# Side-chain swaps in a minibinder against a Pseudomonas acyl-CoA thioesterase

The target was an acyl-CoA thioesterase from Pseudomonas.

Target sequence: MEFTYRGVVYPAQTDAMGHMTVQYYVAAFDQAFWHFIASLGYHPDWRNSKGEGWADVKYVINYSSELKVGDLFSVRSQVVKVGNSSLVTHHDLLNIEGQICADIEMTSVYFNLTKRESMSLPDAVRINAGSALLKQQ

Starting minibinder: GEWRRVKLVLNFVHDGENFTAEIYEARQDGDAWIAHARVRRDGEPESDDWEVRFEPSGNTYTVELLRKR

All structures and binding changes described here were computed predictions, with nothing measured at the bench.

## R4Q and L8D

The first variant changed two residues on the binder's first strand. Arg4 had hydrogen-bonded to the backbone of target Leu134, while Leu8 lay against target Val82, Gly130 and Leu134.

The pair came out far behind the start in the prediction, with no reliable placement on the target. Putting a charge into a greasy patch was a plausible cause, though the two swaps were not separated.

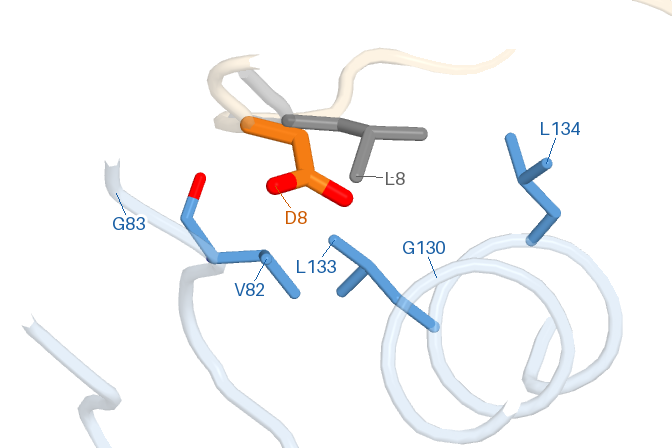
L8D overlaid on the earlier pose near target Val82, Gly130 and Leu134, with the old side chain gray, the new one orange and target residues blue. The close-ups each come from a single predicted structure, whose polar contacts are dashed; the description keeps to bonds found in a majority of the models.

## F54I and L65P

In the starting binder, Phe54 on strand 4 touched target Leu134, and Leu65 on strand 5 had no consistent partner. With isoleucine and proline in their places, the design was predicted to bind far better and became the current lead. Neither new residue kept up a contact with the target, so the contacts left the gain unexplained.

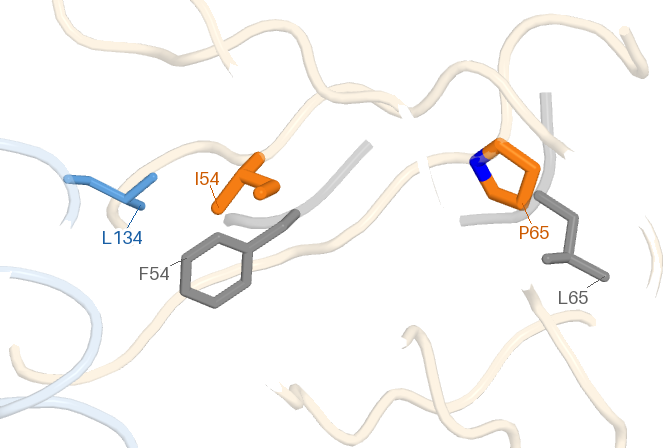
F54I and L65P, shown with target Leu134.

## V9W

Binder Val9, swapped here for tryptophan, used its backbone to hydrogen-bond with target Val82 and Arg126, and also touched Gly83. The variant fell far behind the current lead in the prediction.

Trp9 kept those contacts and added target Asn84, while binder Arg4 gained a bond to the backbone of target Gln136. The contacts did not explain the loss; perhaps the bulky ring suited this strand poorly.

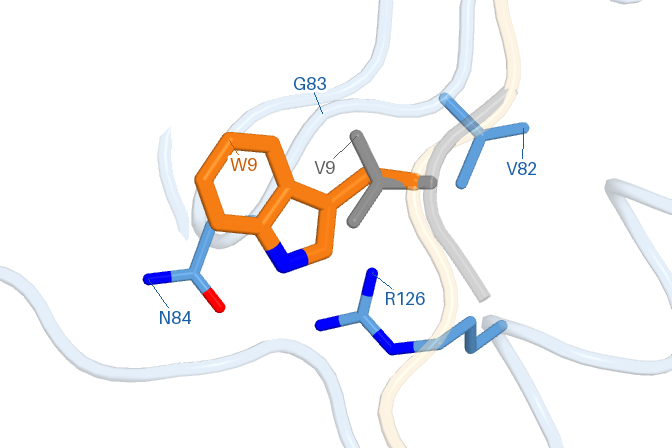
V9W beside target Val82, Gly83, Asn84 and Arg126.

## W33Y

On the binder's third strand, Trp33 rested against target Leu134 and Lys135. Tyrosine there made predicted binding far worse, and the binder found no dependable position. The smaller ring may have covered too little of the target helix to hold this version of the design.

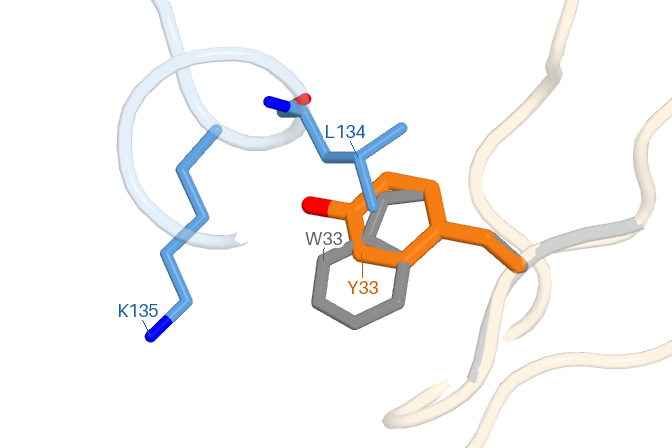
W33Y overlaid on the earlier pose, with target Leu134 and Lys135.

## K7D and V9P

Binder Lys7 and Val9 both formed backbone hydrogen bonds with target Val82, and Lys7 also lay against target Lys81. Swapping them for aspartate and proline put the variant far behind in the prediction.

The binder shifted: Asp7 only grazed the target, both bonds to Val82 vanished, and Leu8 lost target Leu134, although other binder residues picked up contacts. Proline has no backbone NH to donate, so it probably disrupted the strand pairing, but it was not tested alone.

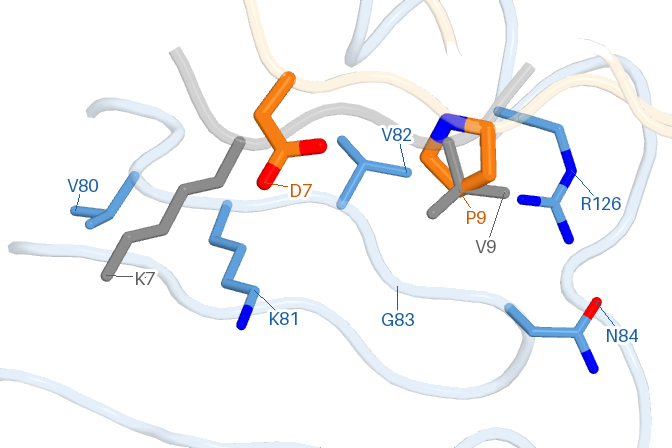
K7D and V9P along target Val80 to Asn84, with Arg126.

## R4T

In the current lead, Arg4 hydrogen-bonded to the backbone of target Leu134. The threonine variant was predicted to bind far worse and could not be placed with confidence. Threonine probably could not reach that backbone, though its branched shape may have mattered more than the missing bond.

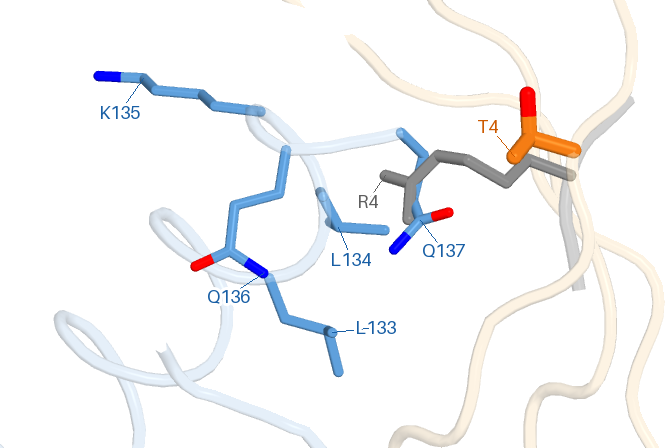
R4T beside target Leu133 to Gln137.

## V9T

Threonine has nearly the shape of binder Val9, which sat against target Gly83 and bonded to Val82 and Arg126. The swap left the prediction essentially level, and valine stayed. Thr9 preserved those contacts and added a hydrogen bond to the backbone of target Val82, suggesting that a compact shape counted for more than an extra bond.

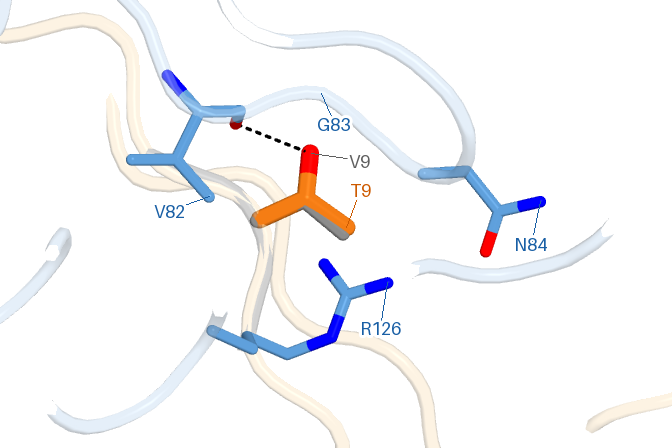
V9T with target Val82, Gly83, Asn84 and Arg126.

## K7E

This swap reversed the charge of binder Lys7, which lay alongside target Lys81 and paired with the backbone of Val82. It came out ahead in the prediction and joined the current lead.

Glu7 kept both contacts and formed a salt bridge with target Lys81, while binder Arg4 gained a bond to the backbone of target Gln136. Relieving repulsion between two lysines was a likely benefit.

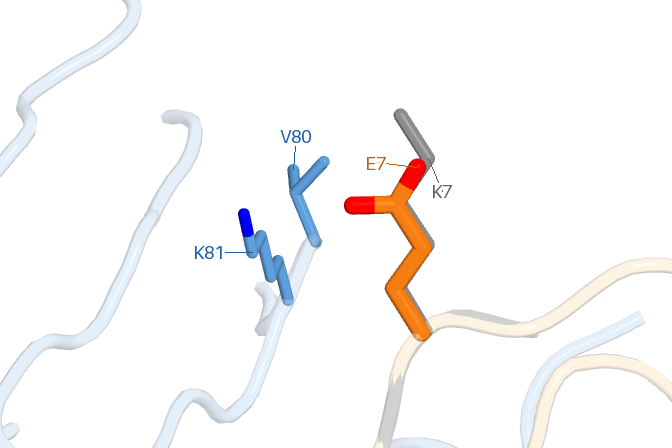
K7E next to target Val80 and Lys81.

## R4A

Binder Arg4 now hydrogen-bonded to the backbones of target Leu133, Leu134 and Gln136. Trimming it to alanine made little difference to predicted binding, and the current lead kept arginine.

Those bonds disappeared, while binder Ala4 and Val6 touched target Gln137. The bonds therefore seemed dispensable here. Threonine's earlier loss may have reflected its shape or the absence of Glu7.

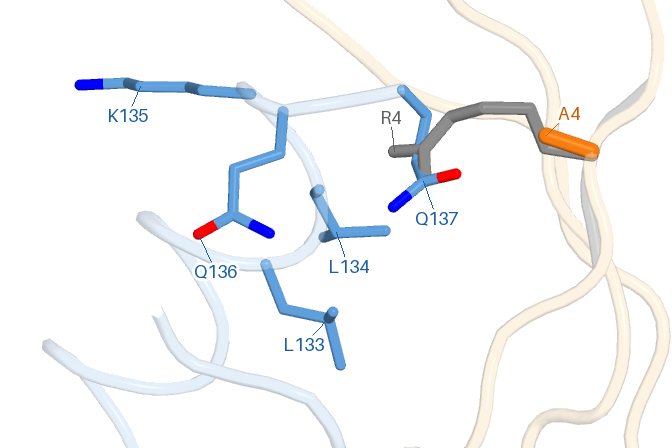
R4A alongside target Leu133 to Gln137.

## L8Q and V9D

Two polar residues replaced binder Leu8, which nestled among target Val82, Gly130 and Leu134, and binder Val9, which paired with target Val82. Predicted binding was far worse, and no convincing complex emerged. The pair probably sacrificed both hydrophobic contact and strand stability, since aspartate is a poor strand former.

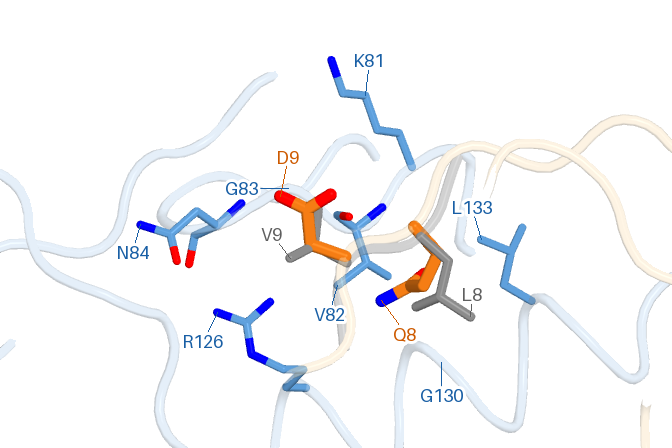
L8Q and V9D overlaid on the earlier pose near target Val82, Gly83, Arg126 and Gly130.

## T60W

Thr60, on the binder's fifth strand, only brushed target Ile127. With tryptophan there, the variant came out behind in the prediction. Trp60 did settle against that isoleucine, so fuller contact was no guarantee of improvement, and the cost had no visible source.

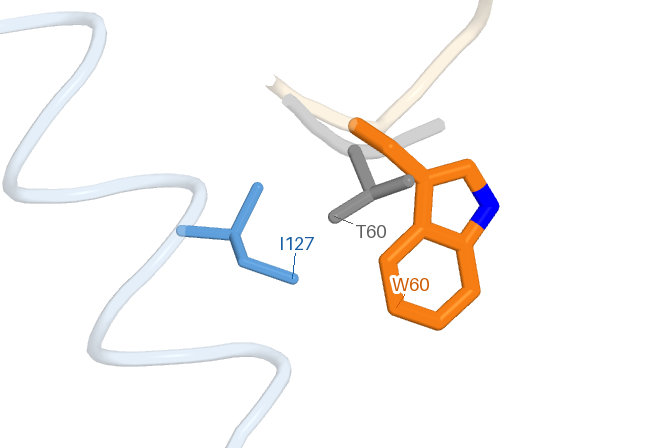
T60W beside target Ile127.

## P56I

Binder Pro56, on strand 4, had no lasting contact with the target. The isoleucine variant was predicted to bind better and took over as the current lead.

Ile56 reached target Ser131, while binder Val9 gained contact with target Asn84 and binder Leu10 with target Arg126. Isoleucine suits a strand better than proline does, so it may have helped seat the sheet as well as adding surface.

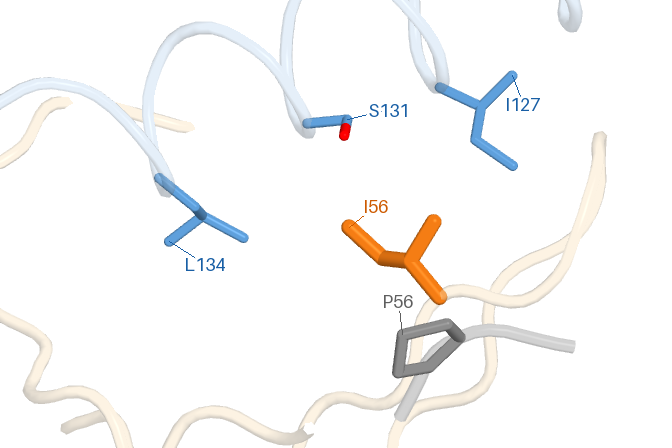
P56I with target Ile127, Ser131 and Leu134.

## I54V

Binder Ile54 made only glancing contact with target Leu134. Shortening it to valine produced a near tie in the prediction, and isoleucine was retained. Val54 skimmed the same residue, suggesting that the missing methyl group had done little at the interface.

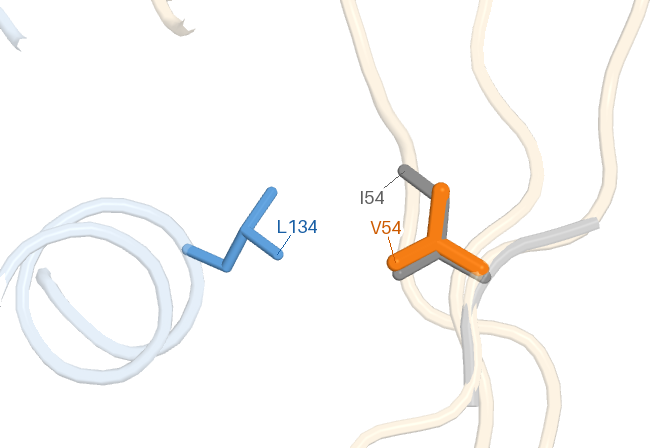
I54V near target Leu134.

## E7R and L10F

Binder Glu7 lay against target Lys81, and binder Leu10 against target Arg126. Arginine and phenylalanine in their places left the variant far behind in the prediction, without a trustworthy docking position. Renewed charge repulsion, crowding by the aromatic ring, or both could have been responsible.

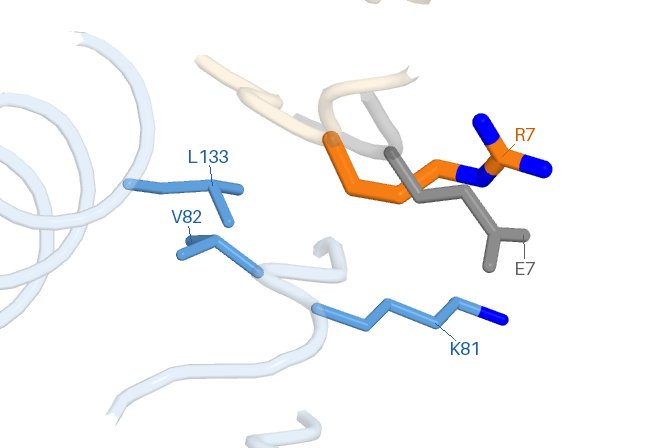
E7R overlaid on the earlier pose, with target Lys81, Val82 and Leu133.

## W33M and I54N

Binder Trp33 covered target Leu134 and Lys135, with binder Ile54 at the fringe of the same leucine. The variant carrying methionine and asparagine was predicted to bind far worse, and its placement was uncertain. Losing an aromatic ring while making a nearby position polar may have eroded the binder's hydrophobic face, though neither swap could be blamed individually.

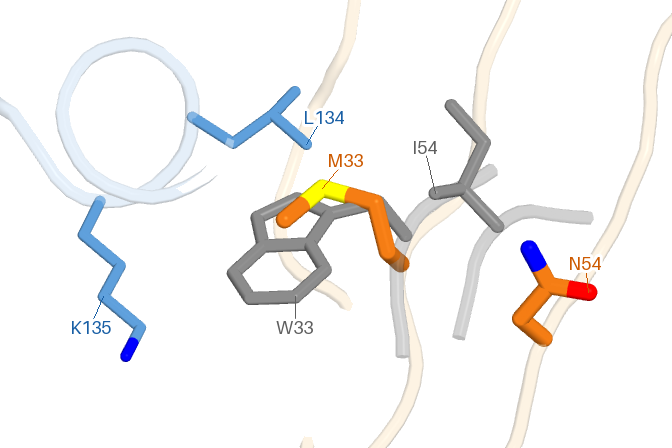
W33M and I54N overlaid on the earlier pose near target Leu134 and Lys135.

## W33Y

Tyrosine again replaced binder Trp33, which still touched target Leu134 and Lys135, in a design now carrying Glu7 and Ile56. This time predicted binding was about unchanged, and tryptophan stayed.

Tyr33 held on to target Leu134 but not Lys135. The two intervening swaps may have given the interface enough support to tolerate a smaller ring, a reminder that a swap's effect can depend on the rest of the design.

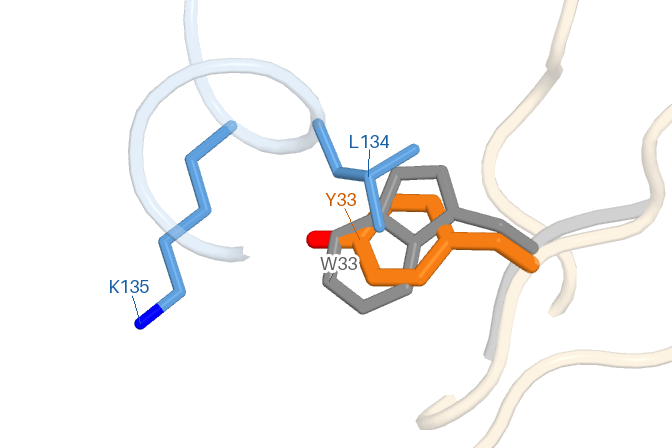
W33Y against target Leu134 and Lys135.

## L8A

Binder Leu8 spanned target Val82, Gly130 and Leu134. Cut back to alanine, it left the design behind the current lead in the prediction.

Ala8 reached only target Val82. Binder Arg4 also lost two of its backbone partners and binder Leu10 lost target Arg126, although some contacts formed elsewhere. Leucine's bulk apparently helped bridge the target's strand and helix.

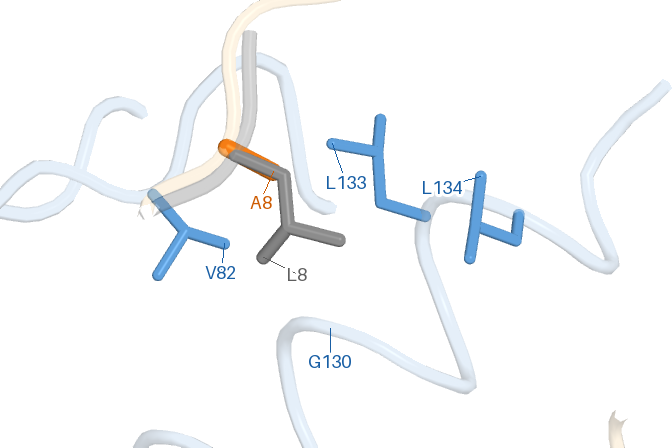
L8A among target Val82, Gly130, Leu133 and Leu134.

## E7D

Binder Glu7 touched target Lys81 and paired with the backbone of Val82. Aspartate, one carbon shorter, came out roughly even in the prediction and was not carried forward. Asp7 kept both contacts, and neither acid showed a salt bridge in this comparison, so negative charge probably mattered more than a precise pairing. This also pointed toward proline as the trouble in the K7D and V9P variant.

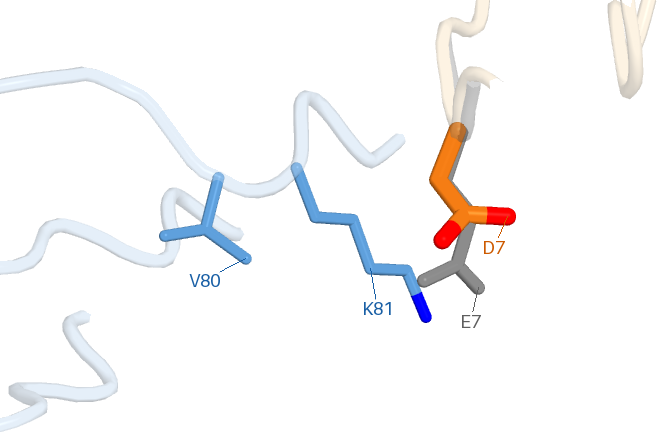
E7D beside target Val80 and Lys81.

## R4L and I56V

Binder Arg4 bonded to the backbones of target Leu133, Leu134 and Gln136, while binder Ile56 touched target Ser131. With leucine and valine substituted, the design was predicted to bind far worse.

Leu4 touched only target Gln137, Val56 had no stable contact, and binder Trp33 lost target Lys135. Since alanine had been tolerated at position 4, the missing arginine bonds alone seemed an unlikely explanation. Leucine's shape or the shorter reach at position 56 may have contributed.

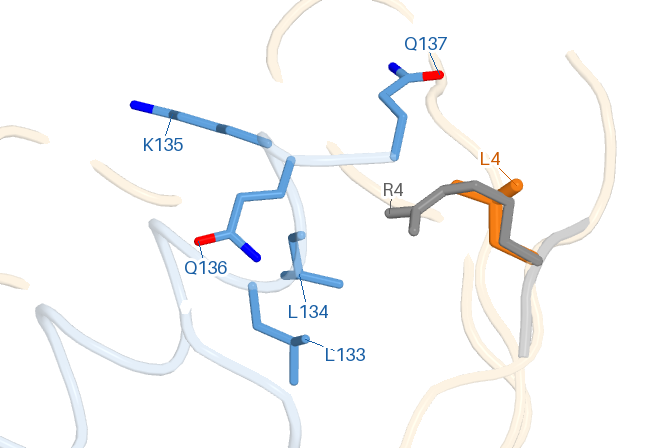
R4L near target Leu133 to Gln137.

## The top-ranked design: K7E, F54I, P56I and L65P

The best design of the series carried these four swaps. It was predicted to bind far better than the start, with a confidently modelled interface.

Final sequence: GEWRRVELVLNFVHDGENFTAEIYEARQDGDAWIAHARVRRDGEPESDDWEVRIEISGNTYTVEPLRKR

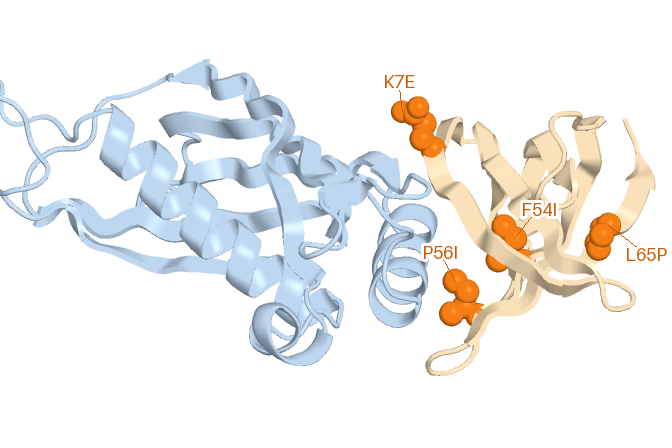
The whole final complex, with the target pale blue, the binder pale orange and side chains that differ from the start as orange spheres.

## What this target wants from a binder

The predictions favored a binder strand that paired with the backbone of target Val82 through positions 7 and 9. Position 7 did best with an acid beside target Lys81, and position 9 with a compact, branched valine or threonine. Between them, leucine at position 8 linked target Val82 to the helix bearing Gly130 and Leu134.

Along that helix, the predictions favored an aromatic residue at binder position 33, most dependably tryptophan, and isoleucine at 56 against target Ser131. Binder Leu10 and Tyr61 met target Arg126 and Ile127, though neither was varied alone. Position 4 accepted arginine or alanine, and Ile54 and Pro65 were favored as a pair for reasons the contacts did not reveal.

The swaps to avoid on the binder were tryptophan at 9 or 60, alanine at 8 and, in the design where it was tried, threonine at 4. Polar residues at 8, proline or aspartate at 9 and arginine at 7 also looked risky, though each was modelled only alongside another swap.